Side-chain changes in an antibody against SdhE

The target was SdhE from Rhodobacterales, an assembly factor that helps attach FAD to succinate dehydrogenase. Its site comprised several helices, a connecting loop and the C-terminal tail.

Target sequence: MGAQNVTELEIAMPQFSPKNAVKPVGESIEIRRKRLKIRAWRRGIKEMDLLIGGYADAHLADMDAAALDEFETLMDEHDQDLLSYATGLKPVPDHLKSMLERVIADADHPSWGLMG

Starting antibody Fv: VH: EVQLVESGGGLVQPGGSLRLSCAASGFTFDDYYMNWVRQAPGKGLEWVGEIRTKVLDYTTHYAESVKGRFTISRDDSKNSLYLQMNSLKTEDTAVYYCARGAFPLFKTPGEELGNPPWGQGTTVTVSS VL: DIVMTQTPLSLSVTPGQPASISCKSSQSLENIFGINALNWVLQKPGQSPQRLIYEASNRTSGVPDRFSGSGSGTDFTLKISRVEAEDVGVYYCMQYLKYPTFGQGTKLEIK

Predicted starting complex, target first:
């Protein structure tokens, strides 16, 4: 019963919920990039580490404040939802489509480019 | 219903040029990568190239056999895909199909209705 | 480029009998999500190609259940449990993990 055990584990561990996270006020862009890099590599599942962490390694240094907002919004989603979007099990919310498209296209495995 | 209709094929001499078009309907063209695939007479299918979406700056990629001679473009406002073929060789003789690529951000990668759209093809003959 | 190798290149089958086509790739087709980026495509005589199977094992809507795909990694199989006259054509596997490449095709004919 793996799915029910995930809920109990989440309650027992202190962590920022993606949708309830309190974002630092007055943070420098350099500190923000460091914080977001940690978030990008500290996902709940390996697939999201590779996908989101890889994008962060490639692009975080070049993001302006608006791009960082967009990336952080994507990372605010729960990993199970992101996995469902990335694999096509759920429709992608409109506000996430552009950022998720860039993240997926930047991945080492562009398997989504031609479906047939 | 989803449709792709290729046009612009014909007879051309080696070294000549030809521009193919593909008219798309029945889906949100802007959201999809688009591809050209060709088939020489009596031969198998060969991928020619792709063009990506506006989000990805319409980047293009080509098979080695056509790189430098063929250019793929799209006009999202006209739901149209194009293939500019220059310096044509007899080896380029084929039926050319446009084909919709699936982008993982549409609802479900495998939920394209029915068969994914391949057009009926347009024939290019390169001979003296 | 990922090389796709089909066997056999030609099949002649008595109606009602099974058929099986093998496709091998030069590298694994599994993406980071464990999905195999492999399609099976049929081109009937005089027609445009049509996708039969996507993600190695999923039938496209409208494809009869006598068609099934299986396999993972580098080894894939398309099976037709009972061949019918309308199944005549050329079958291709193609990968879409990277820039797409096709197998050589398998021509299926009725005896």
């Amino acid at each position: 019963m793996g799915a029910q055990n995930v809920t109990e584990l989440e309650i027992a561990m202190p962590q920022f919920s993606p949708k309830n996270a309190v974002k630092p006020v007055g943070e420098s862009i350099e500190i923000r990039r460091k914080r977001l890099k940690i978030r990008a590599w500290r996902r709940g599942i390996k697939e999201m580490d590779l996908l989101i962490g890889g994008y962060a390694d490639a692009h975080l240094a070049d993001m302006d404040a608006a791009a960082l907002d967009e990336f952080e919004t994507l990372m605010d989603e729960h990993d199970q939802d992101l996995l469902s979007y990335a694999t096509g099990l759920k429709p992608v919310p409109d506000h996430l489509k552009s950022m998720l498209e860039r993240v997926i296209a930047d991945a080492d495995h562009p398997s989504w480019g031609l479906m047939g | 219903e989803v449709q792709l209709v290729e046009s612009g094929g014909g007879l051309v001499q080696p070294g000549g040029s030809l521009r193919l078009s593909c008219a798309a309907s029945g889906f949100t063209f802007d959201d999809y990568y688009m591809n050209w695939v060709r088939q020489a007479p009596g031969k198998g299918l060969e991928w020619v190239g792709e063009i990506r979406t506006k989000v990805l700056d319409y980047t293009t990629h080509y098979a080695e056999s056509v790189k430098g001679r063929f250019t793929i473009s799209r006009d999202d406002s006209k739901n149209s895909l194009y293939l500019q073929m220059n310096s044509l060789k007899t080896e380029d003789t084929a039926v050319y199909y446009c084909a919709r690529g699936a982008f993982p951000l549409f609802k479900t990668p495998g939920e394209e209705l029915g068969n994914p759209p391949w057009g009926q093809g347009t024939t290019v003959t390169v001979s003296s | 480029d990922i090389v796709m190798t089909q066997t056999p290149l030609s099949l002649s089958v008595t109606p009602g009998q099974p058929a099986s086509i093998s496709c091998k790739s030069s590298q694994s087709l599994e993406n980071i999500f464990g999905i195999n980026a492999l399609n099976w495509v049929l081109q009937k005589p005089g027609q445009s190609p049509q996708r039969l199977i996507y993600e190695a094992s999923n039938r496209t809507s409208g494809v009869p259940d006598r068609f099934s795909g299986s396999g993972s990694g580098t080894d894939f199989t398309l099976k037709i449990s009972r061949v019918e006259a309308e199944d005549v054509g050329v079958y291709y596997c193609m990968q879409y993990l990277k820039y797409p490449t096709f197998g050589q095709g398998t021509k299926l004919e009725i005896k």

All structures and effects on binding were computed predictions, not measurements. Antibody residues are tagged HC (heavy chain) or LC (light chain), and untagged residues belong to the target. Numbering is sequential along each chain.

At the start, CDR-H2 and CDR-H3 met the helix bearing Glu101, which hydrogen-bonded to HC Thr53. LC Phe33 lay against Glu47, Leu83, Ala86 and Thr87, while both chains held the tail from Leu114 to Gly116.

Round 1 tried HC Gly110→Met in CDR-H3, and predicted affinity was essentially unchanged. Neither residue made lasting contact with the target, so the added side chain apparently had nothing to grip. The starting design remained the running best.

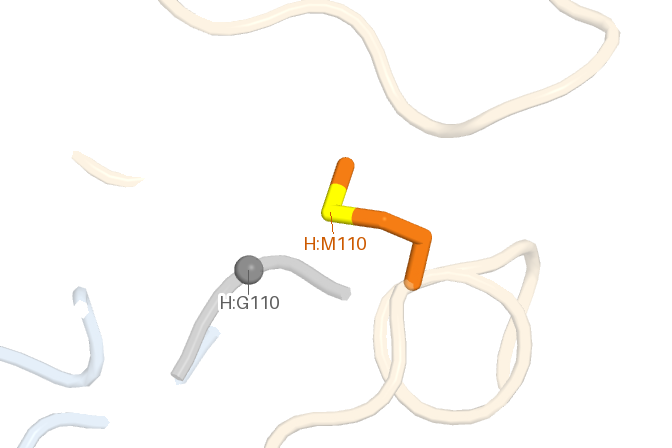
HC Gly110→Met, with the old binder laid onto the new pose, has the old residue in gray and the new in orange, with no target residue (blue in other close-ups) near enough to draw. Here and below, any dashes link polar atoms that lie close in one sampled model; some don't hold up in repeat predictions, and the text doesn't count them.

In round 2, HC Ala102→His in CDR-H3 left the modelled interaction about the same and was not kept. Alanine had grazed Trp112, Gly113 and Met115, and the larger histidine likewise only brushed Trp112, Gly113 and Leu114.

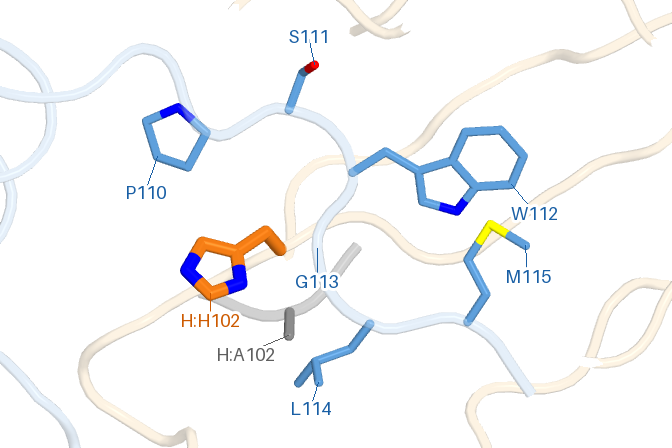
HC Ala102→His is shown beside target residues Pro110 to Met115.

Round 3 made HC Pro109→Arg in CDR-H3, and predicted affinity increased. Proline had rested against Gly88 in the target's loop. Arginine kept that contact and added a hydrogen bond between the two backbones. Proline has no amide hydrogen to donate, so the gain may have owed more to the backbone than to the new charge. This became the running best.

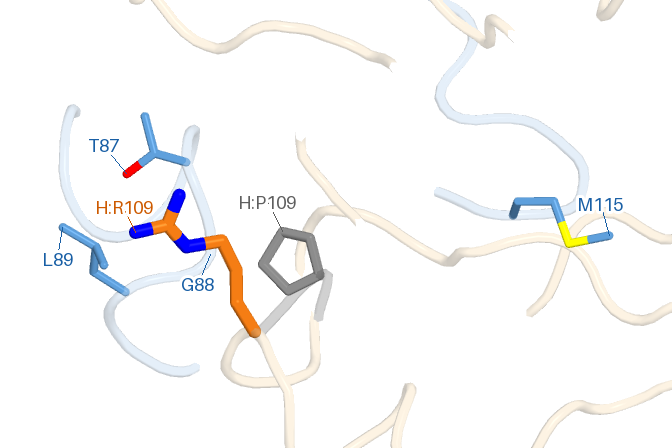
HC Pro109→Arg is shown with Thr87, Gly88, Leu89 and Met115.

Round 4 combined HC Val55→Gly in CDR-H2 with HC Leu105→Tyr and HC Phe106→Ile in CDR-H3. The variant was expected to be a much weaker binder and was dropped. The valine had touched Ser98, Glu101 and Arg102, the leucine Val92, Leu100, Glu101 and Ile104, and the phenylalanine Lys97. The new complex could not be modelled reliably, so neither its contacts nor the responsible change could be identified.

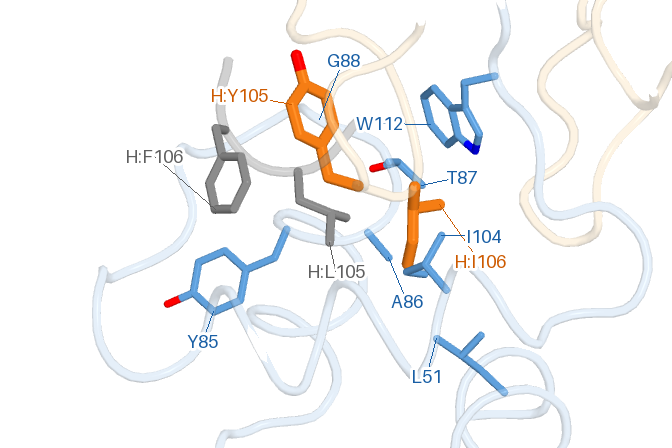
HC Leu105→Tyr and HC Phe106→Ile are laid onto the earlier pose near Tyr85, Ala86, Ile104 and Trp112.

With HC Arg52→Leu (CDR-H2), HC Gly101→Ile (CDR-H3) and LC Tyr96→His (CDR-L3) in round 5, the modelled interaction got weaker. Leucine lost the arginine's faint contact with Ala105 and Pro110, and isoleucine grazed Met115 instead of Gly113 and Leu114. Histidine traded the tyrosine's packing against Trp112 for a hydrogen bond to the Gly113 backbone. The antibody shifted, taking HC Asn35 and HC Val37 off Leu114 and breaking the bond from LC Arg51 to Met115. A disturbed hold on the tail was a plausible cause, and the running best stood.

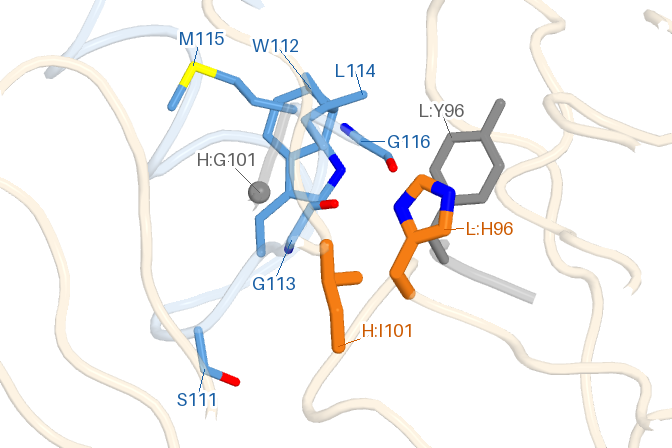
LC Tyr96→His and HC Gly101→Ile are shown with target residues Ser111 to Gly116.

Round 6 brought HC Val55→Asn, HC Leu105→Val and, in CDR-L3, LC Tyr99→Leu, and the modelled interaction got stronger. HC Val55 had hydrogen-bonded only through its backbone, to Arg102. Asparagine, whose amide can both donate and accept, bonded to Ser98, Glu101 and Arg102, and to the Ser98 backbone. The shorter HC Val105 lost Ile104 but kept Val92, Leu100 and Glu101, while LC position 99 had no stable contact either way. The polar network seemed the likeliest source of the gain, though this round did not isolate it. All three changes were carried forward.

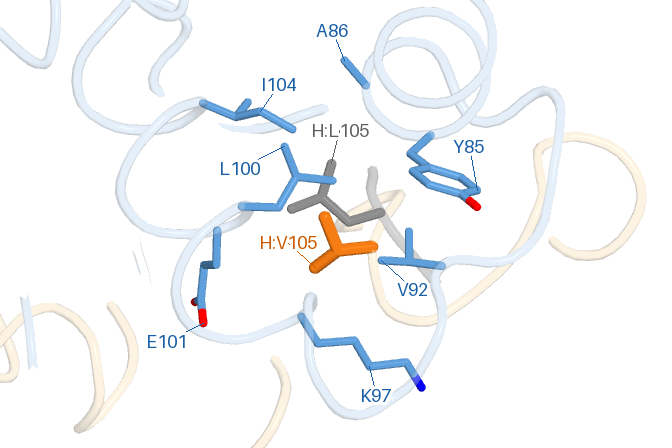
HC Leu105→Val is shown among Val92, Lys97, Leu100, Glu101 and Ile104.

HC Lys107→Phe in CDR-H3, the change in round 7, left predicted affinity level. Lysine had skimmed Gly116, whereas phenylalanine settled against Trp112. LC Arg51 gained contact with Gly116, but LC Tyr96 lost Trp112, so gains and losses may have cancelled. The change was not kept.

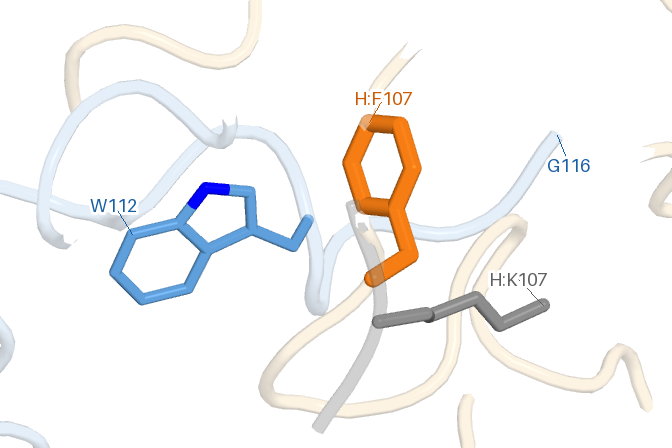
HC Lys107→Phe is shown with Trp112 and Gly116.

Round 8 tested HC Asn55→Glu, and predicted affinity decreased. Glutamate still hydrogen-bonded to Ser98 but lost the bonds to that residue's backbone, Glu101 and Arg102, and HC Val105 left Val92. A carboxylate cannot donate hydrogen bonds, and it may also have been repelled by Glu101. Asparagine stayed.

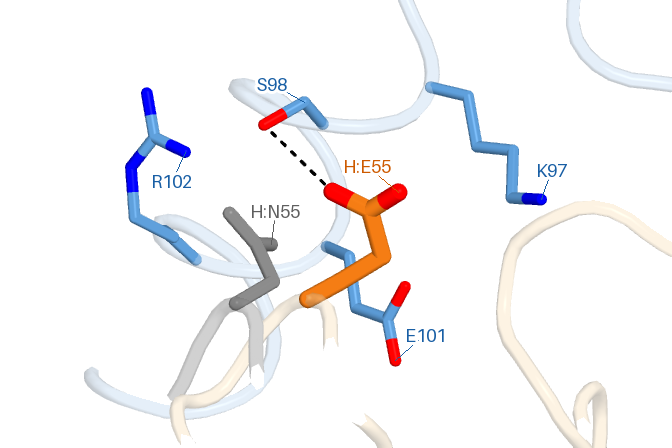
HC Asn55→Glu is shown with Lys97, Ser98, Glu101 and Arg102.

After HC Ala102→Thr in round 9, the design was expected to bind about as well as the running best. Threonine lay against Ser111, Trp112 and Leu114 but gave up the backbone hydrogen bond that alanine by then made with Gly113. Elsewhere, HC Ala99 reached Met115, HC Arg100 lost its backbone bond to Gly116, and HC Phe103 left Glu101 and Trp112. The trade appeared even, and alanine was retained.

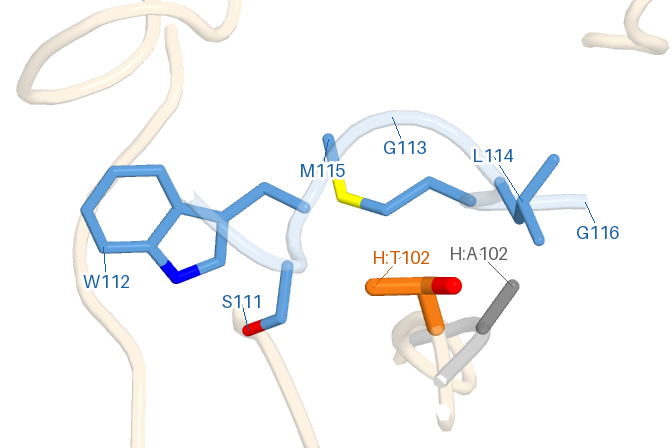
HC Ala102→Thr is shown along target residues Ser111 to Gly116.

In round 10, HC Leu56→Gly in CDR-H2 made the modelled interaction far weaker. Leucine had covered Glu101, Arg102 and Ala105, whereas glycine held nothing, and contacts with Trp112, Leu114 and Gly116 were lost elsewhere. Removing the side chain probably uncovered the helix face and may have loosened the antibody loop. Leucine stayed.

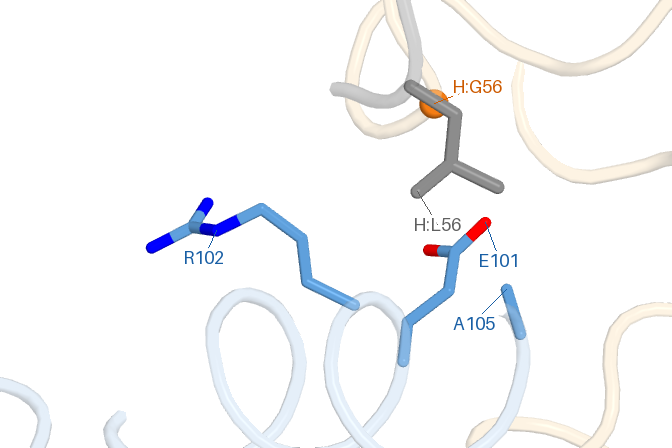
HC Leu56→Gly is shown with Glu101, Arg102 and Ala105.

Round 11 made HC Phe103→Asn in CDR-H3, and the result was expected to be a stronger binder. Phenylalanine had leaned on Glu101 and Trp112. Asparagine let go of Trp112 but stayed against Glu101 and hydrogen-bonded to it. HC Tyr33 also gained a bond to Glu101, HC Pro104 reached Ile104 and LC Phe33 reached Met48, although HC Arg100 lost its bond to Gly116. A small donor presumably suited the carboxylate better than an aromatic ring did. This became the running best.

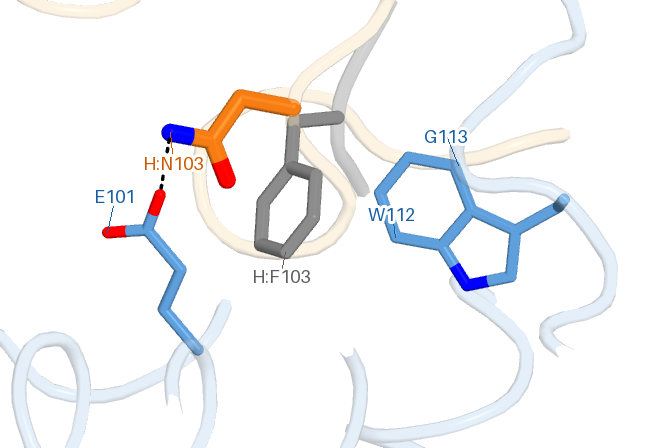
HC Phe103→Asn is shown with Glu101, Trp112 and Gly113.

Round 12 joined HC Asn55→Lys, HC Gly110→Arg and, in CDR-L2, LC Glu55→Phe. Predicted affinity decreased sharply, and the set was discarded. The glycine and glutamate had only brushed Gly88 and Trp112, respectively, so losing the asparagine's bonds and placing lysine near Arg102 was a reasonable suspect. With no trustworthy placement of the variant, that remained a guess.

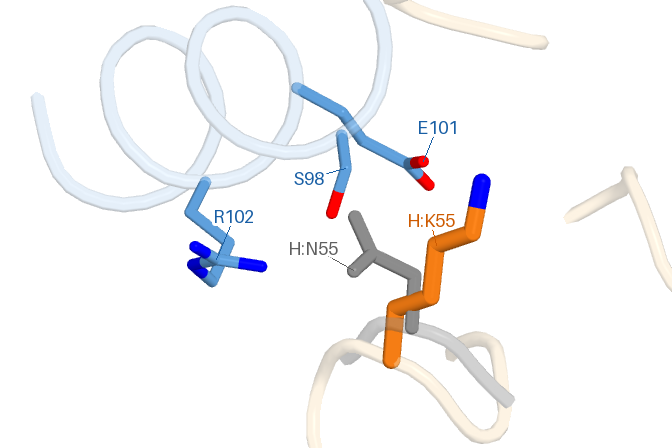
HC Asn55→Lys is shown with Ser98, Glu101 and Arg102.

HC Asn55→Phe, HC Arg109→Lys and, in CDR-L1, LC Phe33→Asn came together in round 13, and the modelled interaction got much weaker. No dependable structure emerged to explain it. The set removed both the amide that bonded to the helix and the ring that spanned Glu47, Met48, Leu51, Leu83, Ala86 and Thr87. Either loss could have mattered, as could the swap beside Gly88. None was kept.

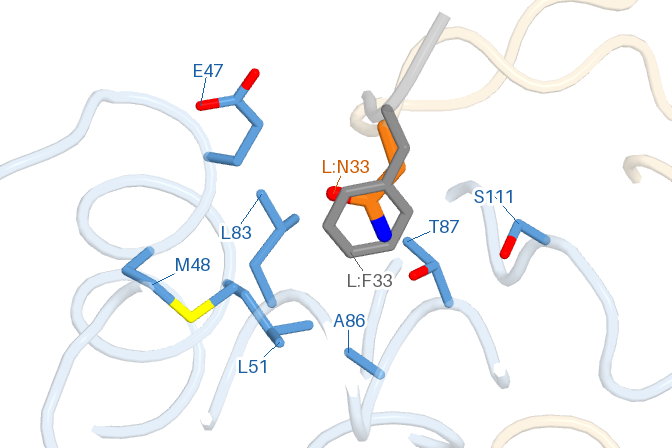
LC Phe33→Asn is laid onto the earlier pose among Glu47, Met48, Leu51, Leu83, Ala86 and Thr87.

With HC Asn55→Thr alone in round 14, the design was expected to be a weaker binder. Threonine touched Ser98 and Glu101 but made none of asparagine's hydrogen bonds, and HC Tyr33 lost its bond to Glu101. Being small and polar was apparently insufficient without the amide's reach and geometry. The running best was unchanged.

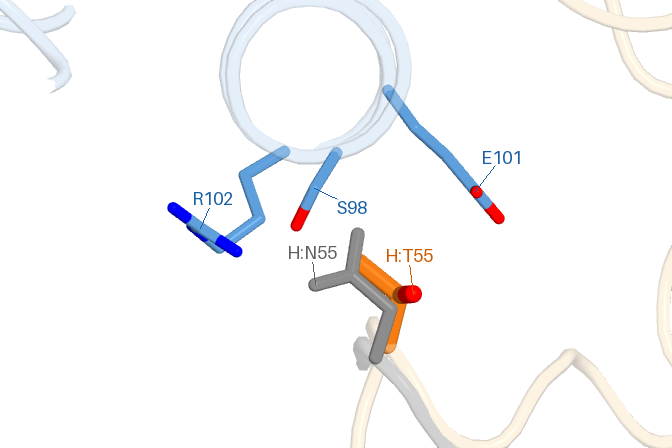
HC Asn55→Thr is shown with Ser98, Glu101 and Arg102.

Round 15 combined HC Asn55→Ala, HC Ala102→Pro and, in CDR-L1, LC Asn31→Asp, and predicted affinity decreased greatly. HC Ala55 only grazed asparagine's former partners. Proline lay against Trp112 but lost the Gly113 backbone bond and the Gly116 contact, while aspartate still touched His109. Met115 gained heavy-chain neighbours, but HC Asn103 left Glu101 and HC Pro104 left Ile104. This suggested a loosened grip on the helix, though no single change could be blamed, and the set was dropped.

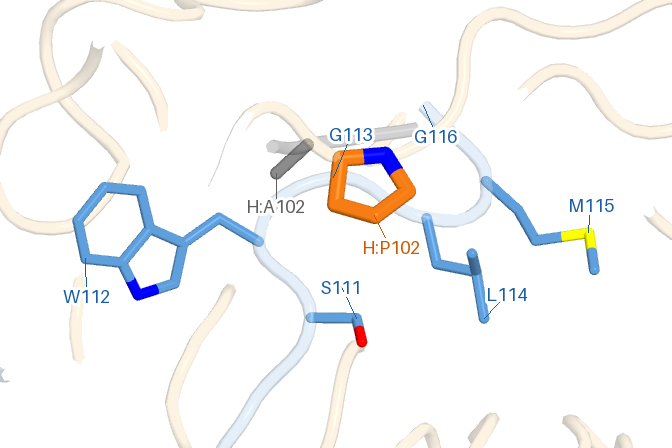
HC Ala102→Pro is shown beside target residues Ser111 to Gly116.

The overall best came from round 11 and carried HC Val55→Asn, HC Phe103→Asn, HC Leu105→Val, HC Pro109→Arg and LC Tyr99→Leu. Its interface was modelled with confidence, and it was expected to be a far stronger binder than the starting design.

Final design: VH: EVQLVESGGGLVQPGGSLRLSCAASGFTFDDYYMNWVRQAPGKGLEWVGEIRTKNLDYTTHYAESVKGRFTISRDDSKNSLYLQMNSLKTEDTAVYYCARGANPVFKTRGEELGNPPWGQGTTVTVSS VL: DIVMTQTPLSLSVTPGQPASISCKSSQSLENIFGINALNWVLQKPGQSPQRLIYEASNRTSGVPDRFSGSGSGTDFTLKISRVEAEDVGVYYCMQYLKLPTFGQGTKLEIK

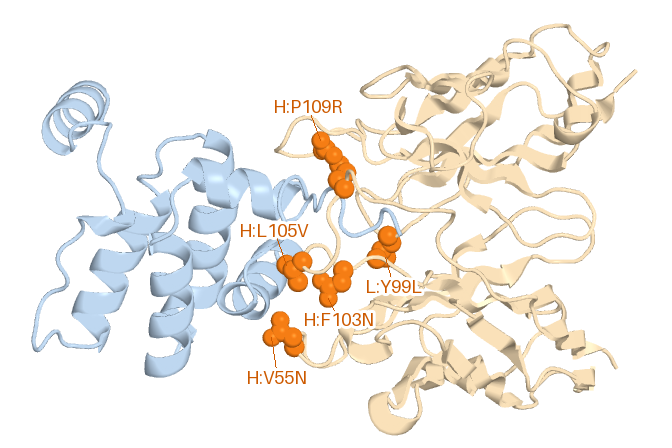
The whole final complex has the target in pale blue, the binder in pale orange and the side chains that differ from the start as orange spheres.

Taken together, the predictions favored hydrogen-bonding partners around Glu101: asparagine at HC 55 and HC 103, supported by HC Tyr33 and HC Thr53. They also favored nonpolar cover on that helix from HC Leu56, and a residue at HC 109 whose backbone could bond to Gly88. The best design kept an aliphatic side chain at HC 105 and an aromatic ring at LC 33, although neither position was tested alone. Extra bulk at HC 102, HC 107 or HC 110 brought no predicted gain. The clearest things to avoid were glutamate or threonine at HC 55 and glycine at HC 56, and every combination that replaced HC Asn55 was also predicted to bind far more weakly.